# Tuning a minibinder against an archaeal transcriptional regulator

The target, an archaeal helix-turn-helix (HTH) transcriptional regulator or one domain of it: MKMESIESEFTKFCITSGKGYGLDSLSSKLFSIIYLESSEIALDQLAKITGYSLASVSNKMRLLESFGMVQRIKKPGSKKVFYYMEKDVIKLTKMHFEKIIQAEIEPAKQMMPELITKFKTKKLNKKDKTKLGIIKNYYKQMLGVEEIMIDMIQKLDKLK

The starting binder, 82 residues long: SQKEIMLELVDNLFELLDIIAEMAEQAGDEESAESVSRLEERLSELQDEIREASSEEEEDVDTGILLPPIWAAGMILQSVLN

Predicted structure:
Amino acid sequence: MKMESIESEFTKFCITSGKGYGLDSLSSKLFSIIYLESSEIALDQLAKITGYSLASVSNKMRLLESFGMVQRIKKPGSKKVFYYMEKDVIKLTKMHFEKIIQAEIEPAKQMMPELITKFKTKKLNKKDKTKLGIIKNYYKQMLGVEEIMIDMIQKLDKLK
Amino acid sequence: SQKEIMLELVDNLFELLDIIAEMAEQAGDEESAESVSRLEERLSELQDEIREASSEEEEDVDTGILLPPIWAAGMILQSVLN
Repeated sequence: MKMESIESEFTKFCITSGKGYGLDSLSSKLFSIIYLESSEIALDQLAKITGYSLASVSNKMRLLESFGMVQRIKKPGSKKVFYYMEKDVIKLTKMHFEKIIQAEIEPAKQMMPELITKFKTKKLNKKDKTKLGIIKNYYKQMLGVEEIMIDMIQKLDKLK
Repeated sequence: SQKEIMLELVDNLFELLDIIAEMAEQAGDEESAESVSRLEERLSELQDEIREASSEEEEDVDTGILLPPIWAAGMILQSVLN
């Protein structure tokens, strides 16, 4: 009886676990491949390994990147796209929060104060005052989320 | 202590989830609000497990049990912000 490879068994585990997070089978398979890879891996190599189109694999890698699960690496002088996954799961978890802050919260912090200030000094009707209040509340919620996430990142640094 | 840090992270998670739930309700995002509720139930169970864990081996508490809830909270937040 042939033993199944470590890679095959890990892929099965990742697919099963990924379903619980709403992750499709290809995304989970890509996760498993790149997690077991000791160095960065080229996008076209991932397509070759999985047998899926470059477009499909590219779309899934962008999804994983948006979660902070993988890092896109650009090498000077190369047209190839490479990906790497951090192997320290605590560090990878911190990167998840850092990605959310960078991608969602930082853009709002650059835009919303100017919007709020622009309309604060104007005579507004009741509807517009209510809308401004909603925007102010949303901005405060984003700052609260960021503060808690930064605090959690610092505490994760203290875990062994 | 590791247990102390883990319990502080649990407190942070509850605070974070409270805000995410408010944002989901304000947006009419019932699916995300339900996801937060389920995660809060699981988090309460983990909190009890951490409090009761290893009176004899406190330093060997599995810190990894909090990583899935942290990931889940972040993914719900990403969904609510989009």

The site is largely helical. Binder helix 1 runs along the target from Y138 to K160, past the greasy side chains of V145, M149, M152 and L159. Binder helix 3 covers a neighboring surface that includes F67, T93, H96 and F97.

All structures and binding outcomes here come from computer prediction, not experiment. Each mutant is compared with the parent sequence, the best design up to that point. Substitutions are always in the binder.

## Q2I+E15S+P68V

Q2 hydrogen-bonds to the target backbone at K158 and K160, while E15 and P68 graze target I148 and Y21. What happens with Q2I+E15S+P68V?

Prediction: Affinity is about level. I2 cannot make those hydrogen bonds, and V68 rests more fully against Y21. The effects may cancel, or each may be small.

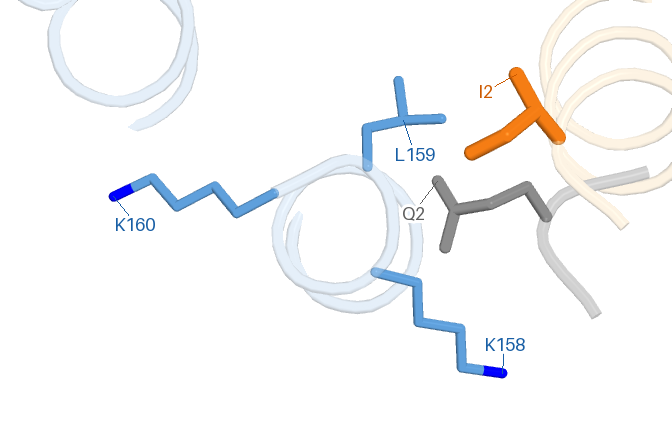
Q2I near target K158, L159 and K160, with the old side chain gray, the new one orange and target residues blue. In every panel, a dashed line is a polar contact in that particular model; the text goes by what most predictions agree on, which may be fewer bonds.

## E22K+L81R+N82D

E22 hydrogen-bonds to target Q141, L81 lies against E104, Y138 and M142, and N82 brushes E104. How does E22K+L81R+N82D fare?

Prediction: There is no clear change. R81 forms a salt bridge with E104 and a hydrogen bond to Y138, perhaps offset by the lost bond to Q141.

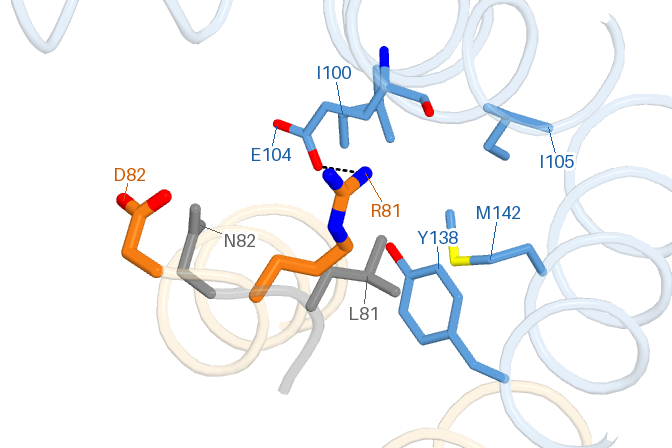
L81R and N82D near target E104, Y138 and M142.

## I70L+L81F

I70 sits among target T93, F97 and M152, and L81 meets E104, Y138 and M142. What does I70L+L81F do?

Prediction: The mutant matches the parent sequence. L70 loses M152, while F81 trades Y138 for I100 and I105. Both spots seem to accept other hydrophobic shapes.

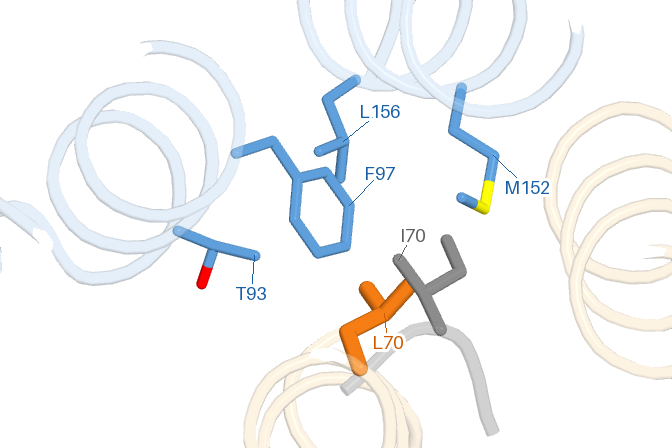
I70L beside target T93, F97 and M152.

## L13I+L16I+L67I

L13 touches target M152, L16 touches V145 and M149, and L67 touches V89, I90 and T93. Does isoleucine's shape matter in L13I+L16I+L67I?

Prediction: Affinity is lower. I13 keeps M152, but I16 shifts to I148 and I67 retains only V89. Isoleucine branches closer to the backbone and probably fills these spaces less well, though no single substitution can be blamed.

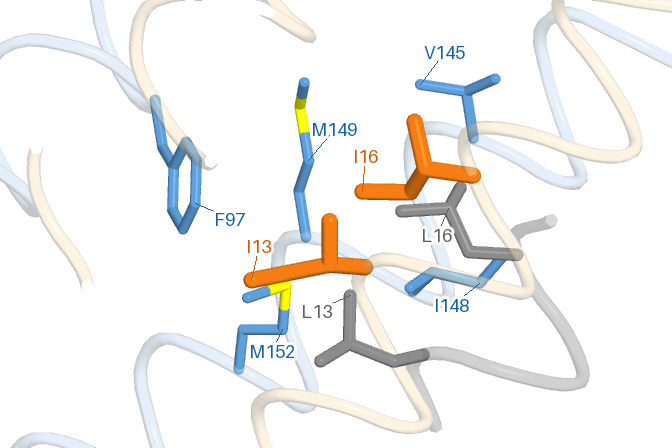
L16I and L13I near target V145, I148, M149 and M152.

## L9V+N12L+E22T

L9 contacts target M152, K155 and L159. N12 hydrogen-bonds to D151 and K155, and E22 to Q141. What follows from L9V+N12L+E22T?

Prediction: Affinity holds steady. V9 falls short of L159 and T22 loses its bond, but L12 spreads across I148, D151, M152 and K155, which may compensate.

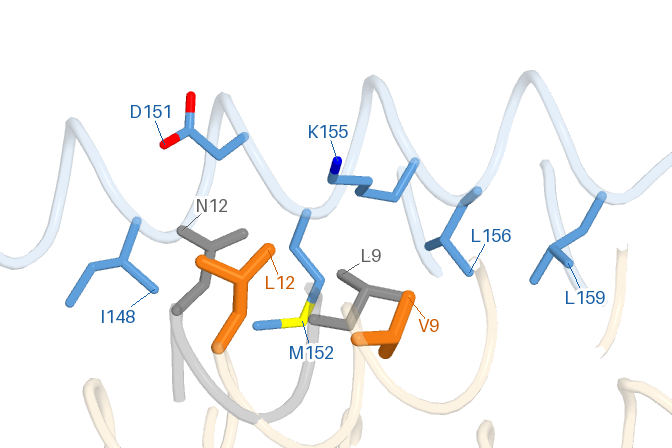
N12L and L9V near target I148, D151, M152 and K155.

## Q2T+L16P+E22D

L16 lies against target V145 and M149, between the hydrogen bonds of Q2 and E22. How does helix 1 respond to Q2T+L16P+E22D?

Prediction: The loss is large, and the binder cannot be placed reliably. Proline is the likeliest cause, since it disrupts a helix's backbone hydrogen bonding and other substitutions at 2 and 22 are tolerated.

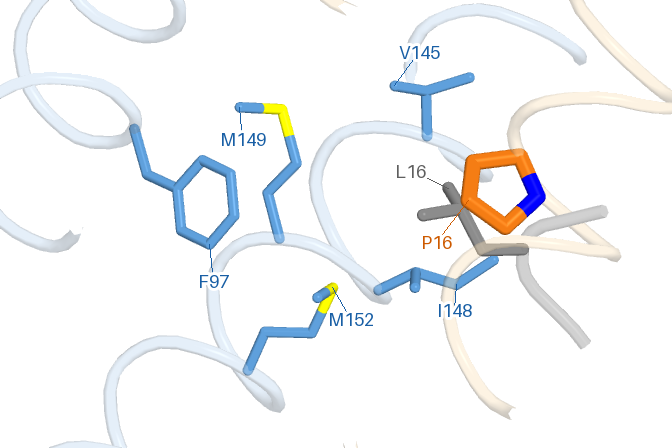
L16P near target F97, V145 and M149.

## Q2K+L81V

Q2 bonds to the target's C-terminal backbone, and L81 reaches E104, Y138 and M142. Where does Q2K+L81V land?

Prediction: It lands roughly even with the parent sequence. K2 loses the bonds and V81 keeps only E104, to which binder N82 now hydrogen-bonds. Neither end of the interface looks demanding.

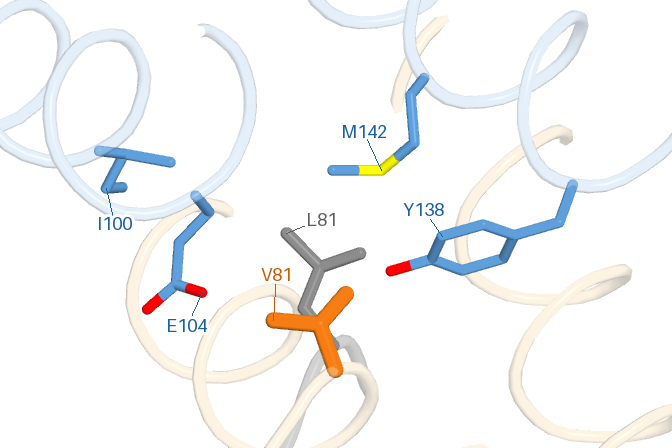
L81V near target E104, Y138 and M142.

## N12D+S35R

N12 hydrogen-bonds to target D151 and K155, while S35, on helix 2, has no lasting target contact. What is the effect of N12D+S35R?

Prediction: Affinity is higher, and this mutant becomes the parent sequence. D12 forms a salt bridge with K155, and the long R35 reaches the backbone of target Y21. Charge pairing, a wider interface or both could be responsible.

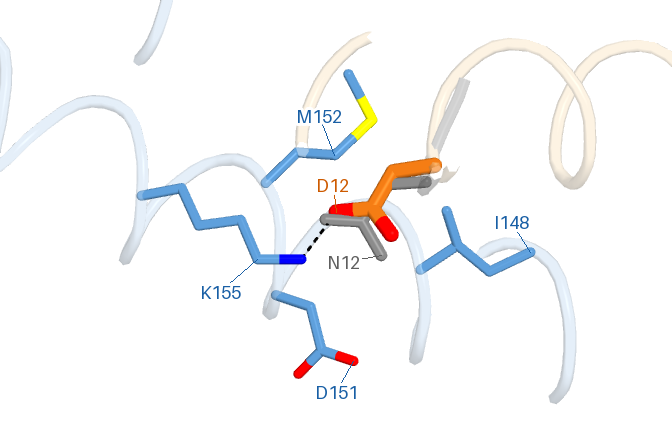
N12D near target D151, M152 and K155.

## P68E+I70M+L77F

P68 leans on target Y21, I70 on T93, F97 and M152, and L77 on V145 and M149. How does P68E+I70M+L77F compare?

Prediction: Little changes. E68 stays on Y21, M70 swaps M152 for L156, and F77 gives up M149 while adding I100, I105 and M142. The rearranged packing appears no better than the old.

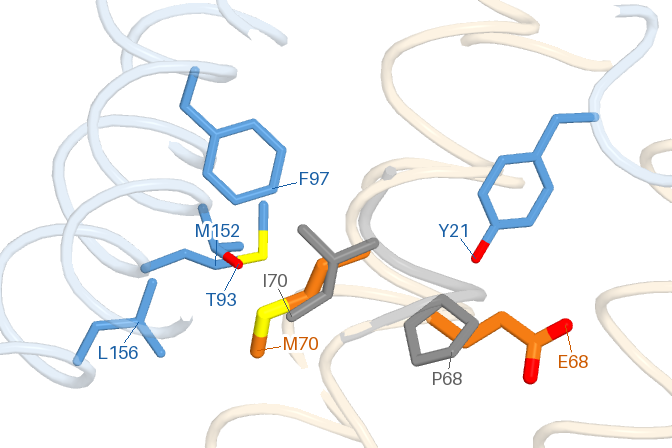
I70M and P68E near target Y21, T93, F97 and L156.

## I70M+W71M

Beside I70, W71 covers target M69, L92, T93 and H96, hydrogen-bonding to T93 and through a backbone bond to H96. What comes of I70M+W71M?

Prediction: The result is essentially a tie. M70 adds L156, and M71 keeps tryptophan's neighbors while losing the T93 bond. A flexible hydrophobic chain seems able to replace the ring.

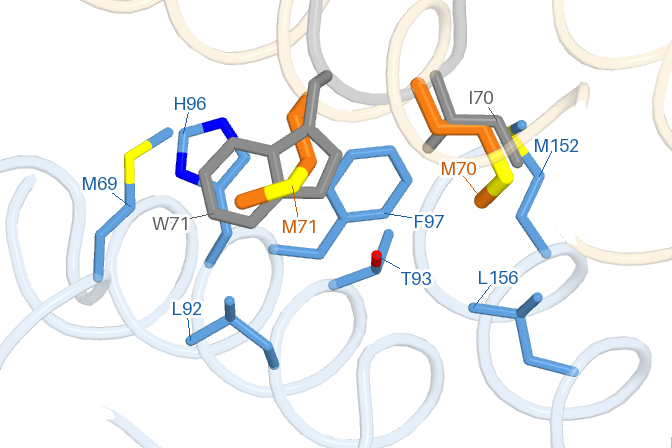
W71M and I70M near target M69, L92, T93, H96 and F97.

## W71M+A72G+M75I

W71 spans target M69, L92, T93 and H96, A72 touches Y21, and M75 contacts Y21, L23 and F67. What about W71M+A72G+M75I?

Prediction: This is a gain, and all three substitutions carry forward. I75 trades L23 for M69 and makes a backbone hydrogen bond with H96. G72 only skims Y21, while binder R35 settles against target G20 and Y21.

Smaller side chains may let the surfaces fit more snugly. W71M brought no predicted gain alongside I70M, so the other substitutions or the combination probably matter.

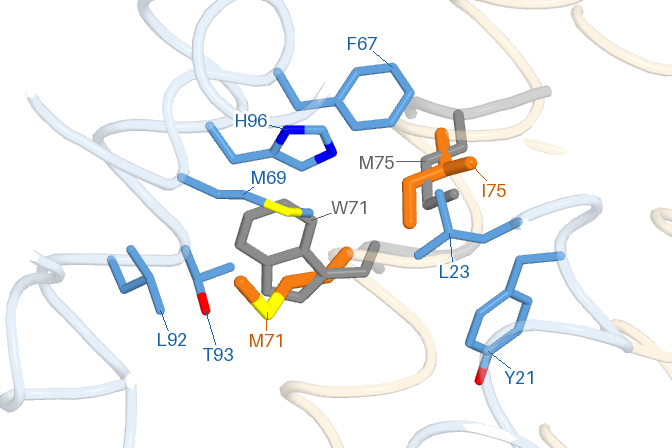
W71M and M75I near target Y21, F67, M69 and H96.

## L9T+L67R+G74T

L9 now contacts target M152, K155, L156 and L159. L67 meets V89, I90 and T93, and G74 lies close to H96, F97 and I100. How does L9T+L67R+G74T do?

Prediction: Affinity is far lower, with no dependable binding arrangement. Polar groups on hydrophobic patches could explain this, as could crowding at 74, where glycine has no side chain.

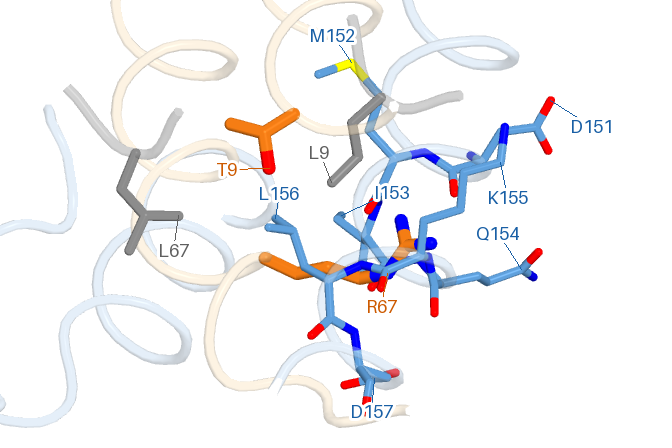
L9T and L67R superimposed on the parent complex, with target residues D151 to D157 drawn.

## I5T+E22Q+Q26N

I5 rests on target K155, K158 and L159, while E22 and Q26 hydrogen-bond to Q141. Does I5T+E22Q+Q26N shift the balance?

Prediction: Affinity barely moves. T5 loses K158, and both bonds to Q141 disappear. Such edge bonds probably add little because water can replace them.

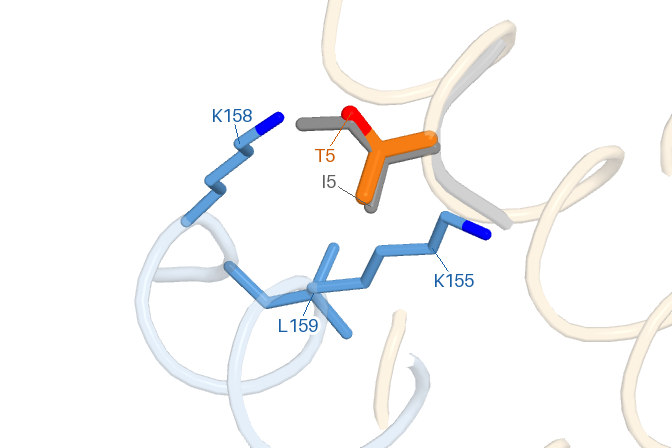
I5T near target K155, K158 and L159.

## E22Q+I70M

E22 bonds to target Q141, and I70 touches T93, F97 and M152. What does E22Q+I70M bring?

Prediction: It brings neither gain nor loss. Q22 drops the bond. M70 reaches L156, but binder L9 loses L156 and L159, so the packing may simply be redistributed.

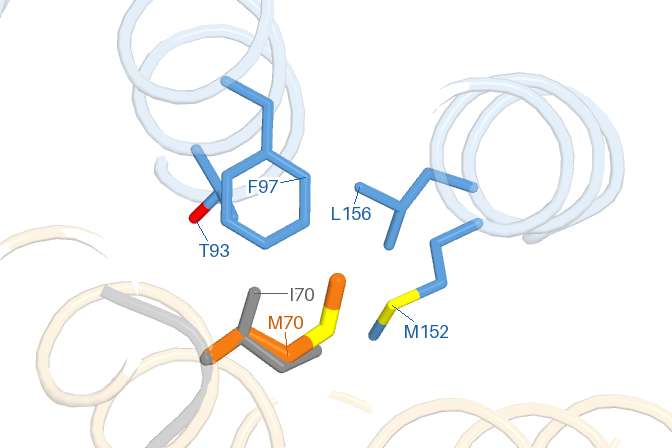
I70M beside target T93, F97, M152 and L156.

## I70M+L77F

I70 contacts target T93, F97 and M152, whereas L77 now only grazes I100, V145 and M149. How does added bulk in I70M+L77F play out?

Prediction: Affinity stays similar. M70 adds L156 and F77 engages I100, M142 and V145, yet binder L9 and L13 lose contacts. Gains on helix 3 may come at helix 1's expense.

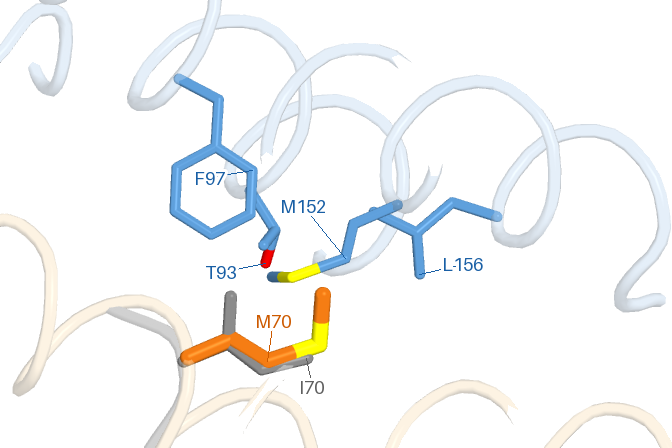
I70M near target F97, M152 and L156.

## L9G+I70Y

L9 and I70 both touch target M152, with L9 also on K155, L156 and L159, and I70 on T93 and F97. What happens with L9G+I70Y?

Prediction: Affinity falls sharply, and the binder docks differently. G9 makes a backbone hydrogen bond with target Y138, and Y70 just brushes Y21 and E104. Removing one side chain and enlarging the other likely spoils the fit around M152.

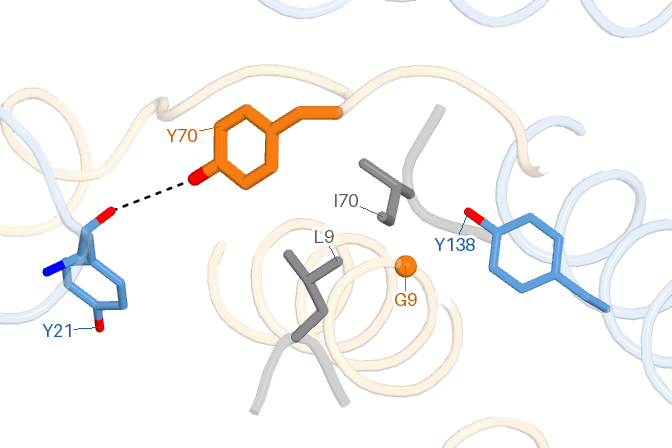
I70Y and L9G with parent and mutant superimposed, showing target Y21 and Y138.

## What this target wants

The best design carries N12D+S35R+W71M+A72G+M75I. Its predicted affinity is higher than the starting binder's, and its interface is modelled with confidence.

Its sequence: SQKEIMLELVDDLFELLDIIAEMAEQAGDEESAERVSRLEERLSELQDEIREASSEEEEDVDTGILLPPIMGAGIILQSVLN

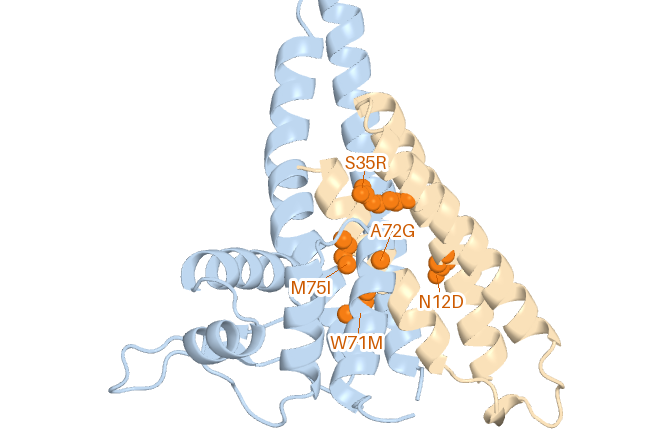
The final complex, with the target pale blue, the binder pale orange and the changed side chains as orange spheres.

The predictions favor a hydrophobic core in which binder L9, L13, L16, L67 and I70 cover target V89, I90, F97, V145, M149 and M152. Leucine is the safest choice at 13, 16 and 67. Position 9 tolerates valine, and 70 tolerates leucine or methionine.

Around that core, they favor aspartate at 12 facing target K155, together with arginine at 35 reaching Y21. They also favor M71, G72 and I75 as a set against target Y21, F67, M69 and H96. Binder positions 2, 5, 22, 26, 68, 77 and 81 are more forgiving, and extra contacts there bring no clear predicted gain.

The predictions argue against proline within helix 1, glycine or threonine at 9, arginine at 67, tyrosine at 70, threonine at 74 and the triple swap of leucine for isoleucine. Each appears only in a combination, so individual blame remains an inference.